Interviewer: Our target is uL5, a protein of the large ribosomal subunit. The site combines a helical surface with neighboring loops.

The target sequence is MAKNLRKEFKTKIAKDLMSTLGYKNQLEVPMLKKIVVNMGMGEAMSDSKYLDSGLNDMKTITGQKPLITRAKKSIATYKIREGGPVGCIVTLRGQRMYDFFSKLVNLVLPRLRDFKGVSPKSFDGRGSYNLGLKEQIVFPEIKYDKVDNVRGMDIAIVTTARTNKEGLELLKALGMPFRK

The starting 75-residue minibinder is MIEFARQNVEYYEKEGMSESQVFWAKIPQLRFFRPVLDELTEEEREVYEKIKRAKTAEELLRYMKELLELYERSQ

A model of the two together, with the target as the first chain:
Amino acid sequence: MAKNLRKEFKTKIAKDLMSTLGYKNQLEVPMLKKIVVNMGMGEAMSDSKYLDSGLNDMKTITGQKPLITRAKKSIATYKIREGGPVGCIVTLRGQRMYDFFSKLVNLVLPRLRDFKGVSPKSFDGRGSYNLGLKEQIVFPEIKYDKVDNVRGMDIAIVTTARTNKEGLELLKALGMPFRK
Amino acid sequence: MIEFARQNVEYYEKEGMSESQVFWAKIPQLRFFRPVLDELTEEEREVYEKIKRAKTAEELLRYMKELLELYERSQ
């Protein structure tokens, strides 16, 4: 059944990429390695309910329990104490990674207000891609009327690509809606 | 894949589709039906081609809904 992105990559997309990139061996073809999702929760210091809410949002969106990110040093301006919660992070691999990527490119990104495509220049020089979302509510699993706080998310798509060109072609082939 | 097509139709019916979304919204809908293109009836295939050519939000949403309904009925 070629109905999910992971299987489609193995059976078809990798072969297409091999042709597009000029490789003769499928093992040379870049692939997704992991997706790291980070959510900031600056309000969590003031009330543990906001921490629990943010952790639940991340778990709902990714299907995986997040880890709390904590301040390494006190930041008096923001009333953040060393060891205090500042956000959460999840690392997705395997099937959950592909399921998240598929949801992101097919459901979330096309629905963004005034979406013009994601930037093809947001690669880190090693073929990995970074994307920011301003609001977690763009995800279909998040019920609008039950949101306590709007939280931004940073999504790092780590690939085995060696260059930004390889990374761009990989993500295009997986369905990433790059602007021209 | 067809479940994603249904989710998108339901979303745009409820929230509306802006004209700026037309280009980006059609791409995943066409992608969802690509694995089953050979299985589509003549009527379904005609609607699939109308989605490709749709230029307004009203047209696109109408054709997206029509294709989904025809396909689900034939299953």

Designer: All structures and binding changes here are computed, not measured. Each candidate is compared with the parent, the best design so far.

Interviewer: Take p.Tyr11Glu, p.Gln21Leu and p.Trp24Met. Binder Tyr11 rests against target Arg111, whose backbone binder Gln21 hydrogen-bonds. Binder Trp24 lies among target Pro110, Phe115, Lys116, Gly117 and Pro177. Is this candidate predicted to be stickier?

Designer: No, far less sticky. It has no reliable pose, so I can only infer that losing two broad aromatic surfaces hurts.

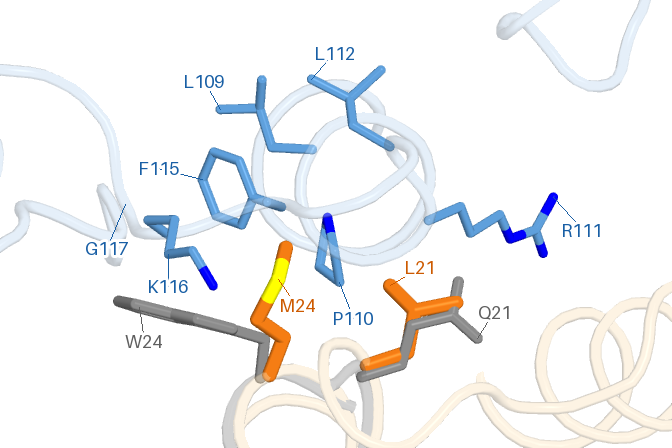
Mutations p.Trp24Met and p.Gln21Leu are overlaid on the parent's pose, with old side chains gray, new ones orange, and target residues, including Arg111 and Phe115, blue. In every panel, a dashed line is a polar contact in that particular model; only those that persist from model to model count as bonds in the text.

Interviewer: Binder Asn8 hydrogen-bonds to target Arg111 and the backbone of target Asn106. Does p.Asn8Gln, with p.Tyr11Asp and p.Trp24Tyr, give better affinity?

Designer: No, much poorer predicted affinity, with no clear placement. Glutamine is longer and tyrosine smaller than what they replace, so even these conservative swaps may fit badly.

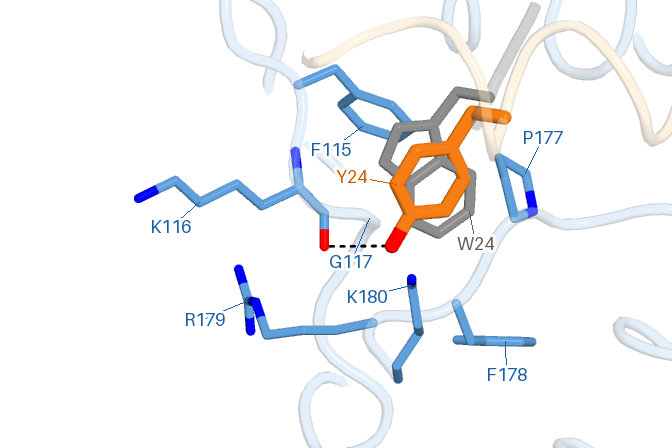
Mutation p.Trp24Tyr appears beside target Phe115, Gly117 and Pro177.

Interviewer: Binder Phe32, like Asn8, touches target Asn106, while binder Arg34 has no lasting contact. Will p.Asn8Arg, p.Phe32Tyr and p.Arg34Lys make binding worse?

Designer: Yes, far worse in the prediction, and the pose is uncertain. Arginine at binder position 8 might crowd and repel target Arg111.

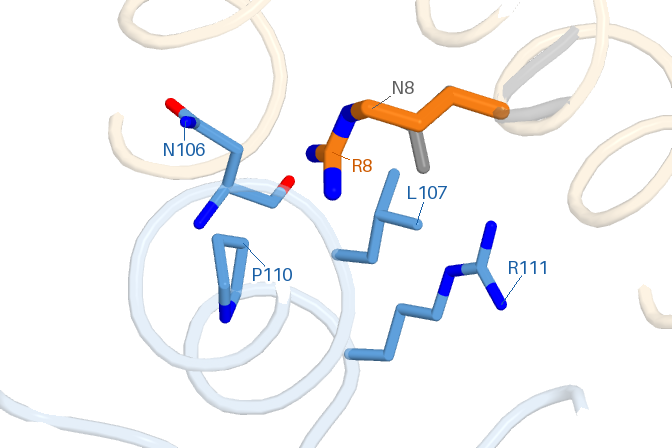
Mutation p.Asn8Arg is overlaid on the parent's pose near target Asn106 and Arg111.

Interviewer: Binder Phe4 covers target Ser102, Lys103, Asn106 and Leu107. Suppose I claim p.Phe4Ile with p.Tyr11Ala makes a better binder. Do you agree?

Designer: I disagree; modelled binding is far worse, without a settled pose. Both mutations remove rings, probably leaving too little contact surface.

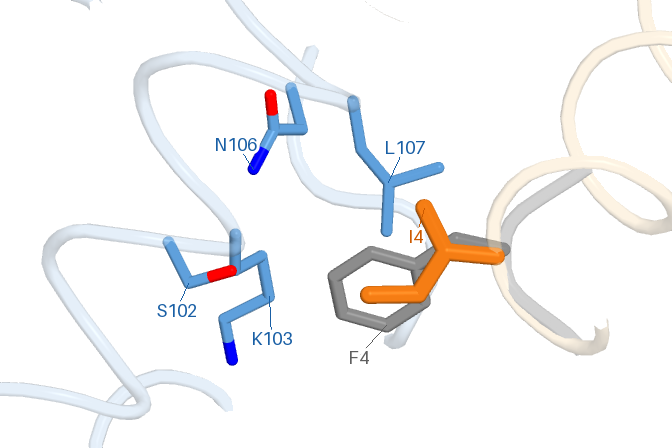
Mutation p.Phe4Ile is shown with target Ser102, Lys103, Asn106 and Leu107.

Interviewer: Consider p.Phe4Gln, p.Met17Leu and p.Phe32Leu. Both phenylalanines touch target Asn106, while binder Met17, in a loop, has no steady partner. Gain, loss or neutral?

Designer: A predicted gain, making this the parent. Binder Gln4 hydrogen-bonds to target Ser102 and Asn106 while still touching Leu107, and binder Leu32 stays against target Asn106. Binder Leu17 remains unengaged. Binder Gln7 picks up target Leu107, though binder Gln21 and Arg31 lose hydrogen bonds. An amide plausibly suits this partly polar patch better than a phenyl ring, but the mutations share the credit.

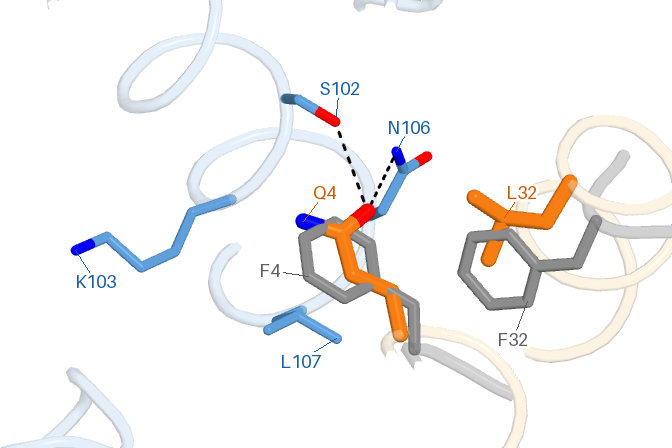
Mutations p.Phe4Gln and p.Phe32Leu appear with target Ser102, Asn106 and Leu107.

Interviewer: Binder Tyr12 grazes target Pro110 and Arg111. Would p.Tyr12Asp, with p.Gln4Tyr replacing that new amide, hurt the grip?

Designer: Yes, the expected grip weakens greatly. No dependable pose emerges, but tyrosine probably cannot reproduce glutamine's hydrogen-bond geometry.

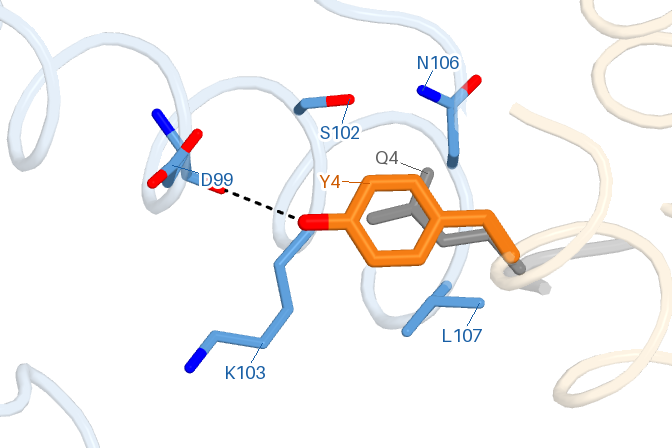
Mutation p.Gln4Tyr is drawn near target Ser102, Lys103 and Asn106.

Interviewer: Binder Tyr11 still meets target Arg111, which binder Gln21 now only brushes, and binder Trp24 lies against target Phe115. Do p.Tyr11Asp, p.Gln21Trp and p.Trp24Leu make it stickier?

Designer: No, it is predicted to be much less sticky, with its placement unresolved. A tryptophan elsewhere apparently cannot make up for the lost rings.

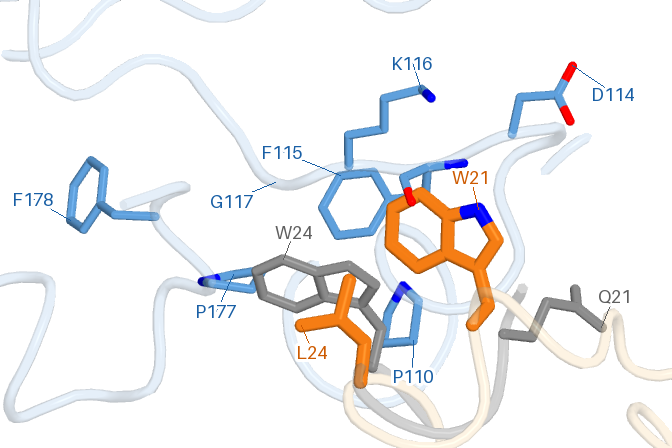
Mutations p.Trp24Leu and p.Gln21Trp are overlaid on the parent's pose near target Pro110 and Phe115.

Interviewer: Binder Met1 touches target Lys3 and Asn4, while binder Pro35 and Glu39 skim the target's N-terminus. Do p.Met1Tyr, p.Pro35Ala and p.Glu39Gln improve affinity?

Designer: No, computed affinity is far poorer. Binder Tyr1 hydrogen-bonds to target Glu8 and the Lys3 backbone, while binder Leu32 loses target Asn106. These contacts don't explain so large a drop.

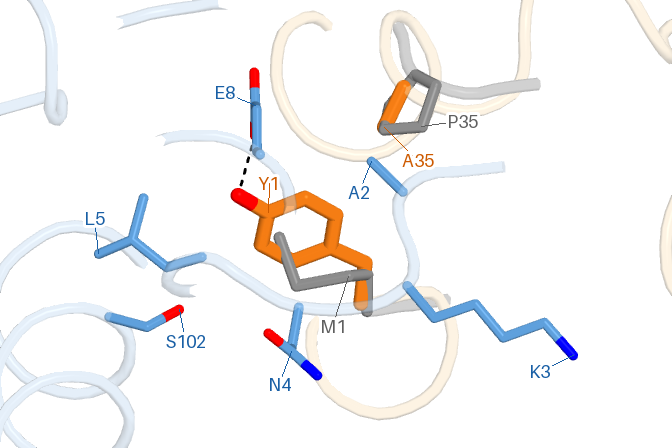
Mutations p.Met1Tyr and p.Pro35Ala appear with target Lys3, Asn4 and Glu8.

Interviewer: Binder Gln4 and Asn8 both hydrogen-bond to target Asn106; binder Gln29 has no stable contact. Will a candidate with p.Gln4Arg, p.Asn8Met and p.Gln29Phe bind worse?

Designer: Yes, far worse by prediction, with no trustworthy pose. Replacing both amides likely dismantles their hydrogen-bond network.

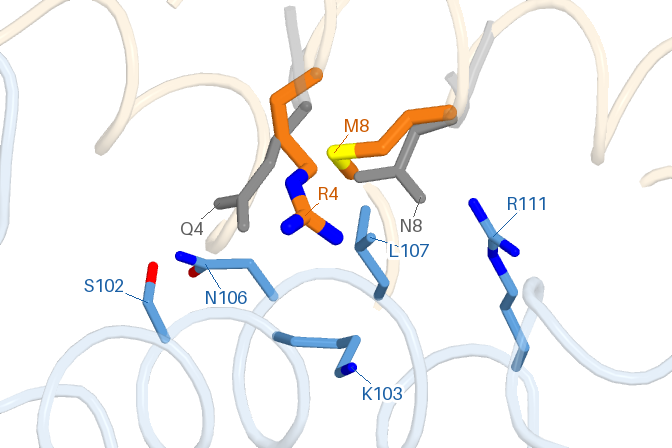
Mutations p.Gln4Arg and p.Asn8Met are overlaid on the parent's pose near target Ser102, Asn106 and Arg111.

Interviewer: Binder Pro28 sits against target Asn106 and Pro110, and binder Pro35 brushes target Met1 and Ala2. Would you agree that p.Pro28Thr with p.Pro35Gln binds better?

Designer: I agree, predicted binding improves, and this becomes the parent. Binder Thr28 keeps the same partners, and binder Gln35 just reaches target Lys3 and Glu8. Binder Tyr12 and Gln21 engage target Arg111. Binder Trp24 regains target Pro110, giving up target Lys116 and a hydrogen bond to the target Phe115 backbone. Removing a helical proline may let the second helix settle better, though neither mutation is tested alone.

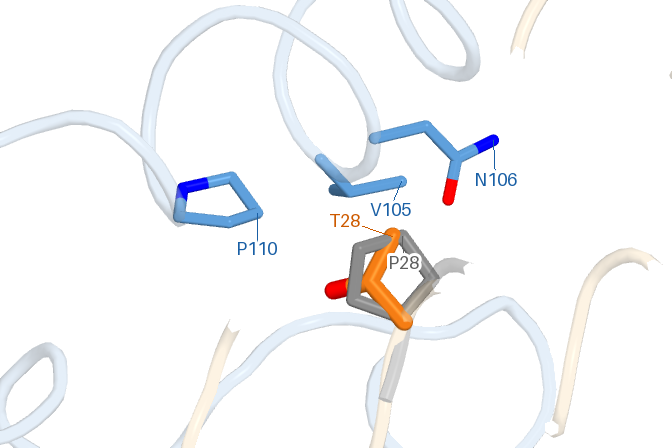
Mutation p.Pro28Thr is shown beside target Val105, Asn106 and Pro110.

Interviewer: In this parent, binder Arg31 hydrogen-bonds to target Asn106 and touches Gly175, while binder Gly16 and Gln35 make little or no contact. How would you label p.Gly16Tyr, p.Arg31Gln and p.Gln35Ser?

Designer: A large predicted loss, without a convincing pose. Glutamine may lack arginine's reach, or the binder loop may need glycine's flexibility.

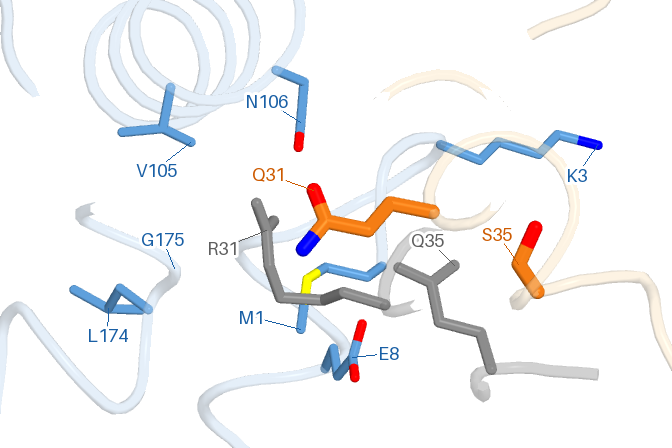
Mutations p.Arg31Gln and p.Gln35Ser appear with target Glu8, Asn106 and Gly175.

Interviewer: Binder Gln4, Thr28 and Arg31 all meet target Asn106. Would p.Gln4His, p.Thr28Pro and p.Arg31Ile hurt the grip?

Designer: Yes, the modelled grip weakens sharply. Binder His4 hydrogen-bonds to target Asn106 but not Ser102, and binder Ile31 hardly reaches target Gly175. Binder Tyr12 and Gln21 lose their hold on target Arg111, consistent with proline undoing the earlier adjustment.

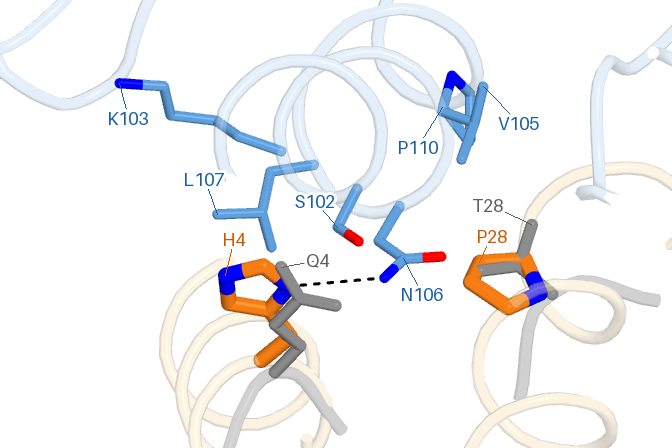
Mutations p.Gln4His and p.Thr28Pro are drawn with target Ser102, Asn106 and Pro110.

Interviewer: Binder Glu3 touches target Met1, and binder Tyr11 leans on target Arg111. Do p.Glu3Phe and p.Tyr11Asn make it stickier?

Designer: No, far less sticky, as computed. Binder Phe3 finds no steady partner, and binder Asn11 scarcely meets target Arg111. Binder Gln7, Asn8 and Tyr12 lose that arginine too, suggesting the tyrosine ring holds it in place for its neighbors.

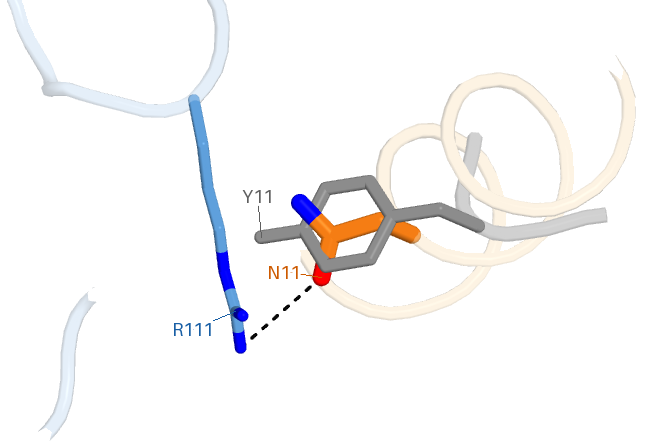
Mutation p.Tyr11Asn appears beside target Arg111.

Interviewer: Binder Gln21 hydrogen-bonds to the target Arg111 backbone, and binder Arg31 to target Asn106. Do p.Gln21Arg and p.Arg31Ser give better affinity?

Designer: No, much poorer predicted affinity, and the pose is doubtful. Serine is probably too short, and the new arginine brings positive charge toward an already basic target loop.

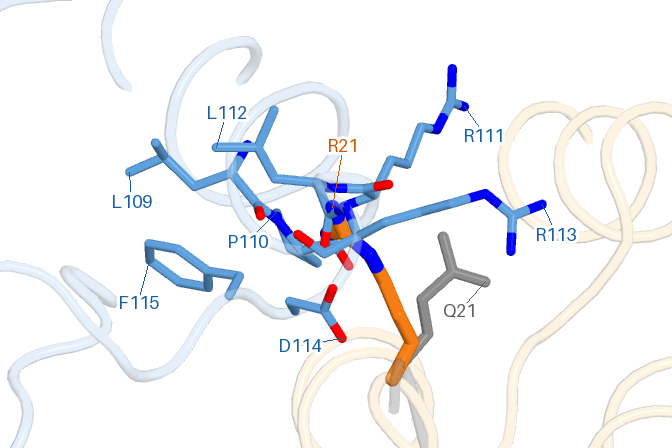
Mutation p.Gln21Arg is overlaid on the parent's pose near target Arg111, Arg113 and Asp114.

Interviewer: Binder Met1 pairs backbones with target Lys3 and touches Asn4; binder Glu39 has no steady contact. Will p.Met1His with p.Glu39Pro bind worse?

Designer: Yes, predicted binding is worse. Binder His1 hydrogen-bonds to the target Leu5 backbone instead, and binder Gln7 loses its bond to target Arg111. Yet binder Arg31 gains one to target Gly175, so the contacts give no clear explanation.

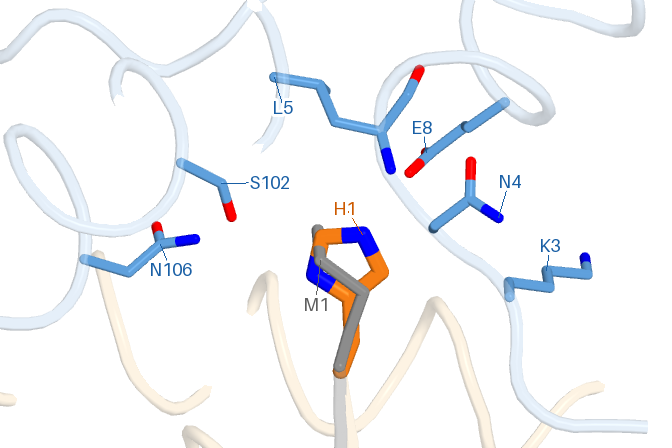
Mutation p.Met1His is shown with target Lys3, Asn4 and Leu5.

Interviewer: Binder Tyr11 meets target Arg111, binder Trp24 nestles among target Pro110, Phe115, Gly117, Pro177 and Phe178, and binder Gln35 is peripheral. Are p.Tyr11Leu, p.Trp24Thr and p.Gln35Asn a gain, a loss or neutral?

Designer: A large computed loss, with no reliable placement. Threonine probably leaves much of tryptophan's space empty.

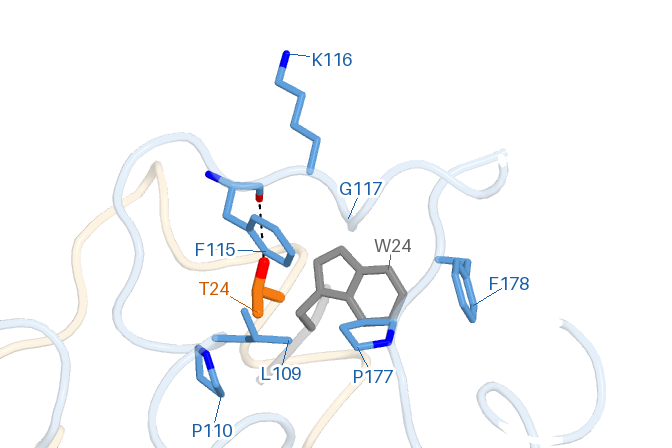
Mutation p.Trp24Thr appears among target Pro110, Phe115 and Pro177.

Interviewer: Which design comes out best?

Designer: The one carrying p.Phe4Gln, p.Met17Leu, p.Pro28Thr, p.Phe32Leu and p.Pro35Gln. It is predicted to bind far better than the start, with a confidently modelled interface.

Its sequence is MIEQARQNVEYYEKEGLSESQVFWAKITQLRLFRQVLDELTEEEREVYEKIKRAKTAEELLRYMKELLELYERSQ

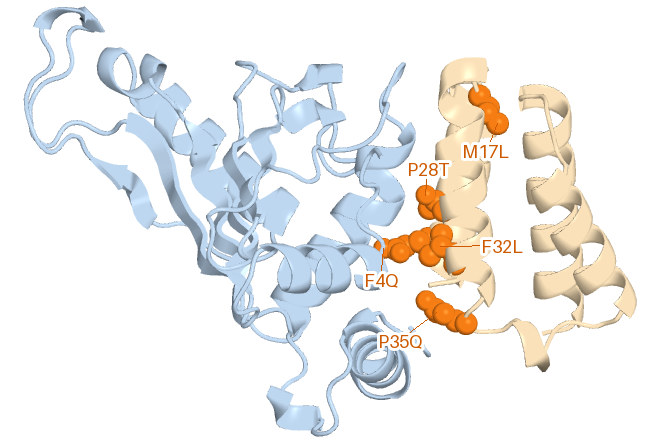
The final complex shows the target in pale blue, the binder in pale orange, and side chains differing from the start as orange spheres.

Interviewer: What does this target want from a binder?

Designer: The predictions favor surrounding target Asn106 and Arg111. The binder's first helix supplies hydrogen-bonding amides at Gln4 and Asn8, and aromatic rings at Tyr11 and Tyr12. Its second helix supplies Gln21 for the target Arg111 backbone, and bulky Trp24 for the hydrophobic patch around target Pro110, Phe115 and Pro177. Beside target Asn106, the favored binder has threonine rather than proline at 28, a long arginine at 31 and leucine at 32.

Because the mutations come in groups, each preference is an inference. Still, the predictions argue against shrinking binder Tyr11, Trp24 or Arg31, replacing those amides, or assuming that extra contacts with the target's N-terminus will help.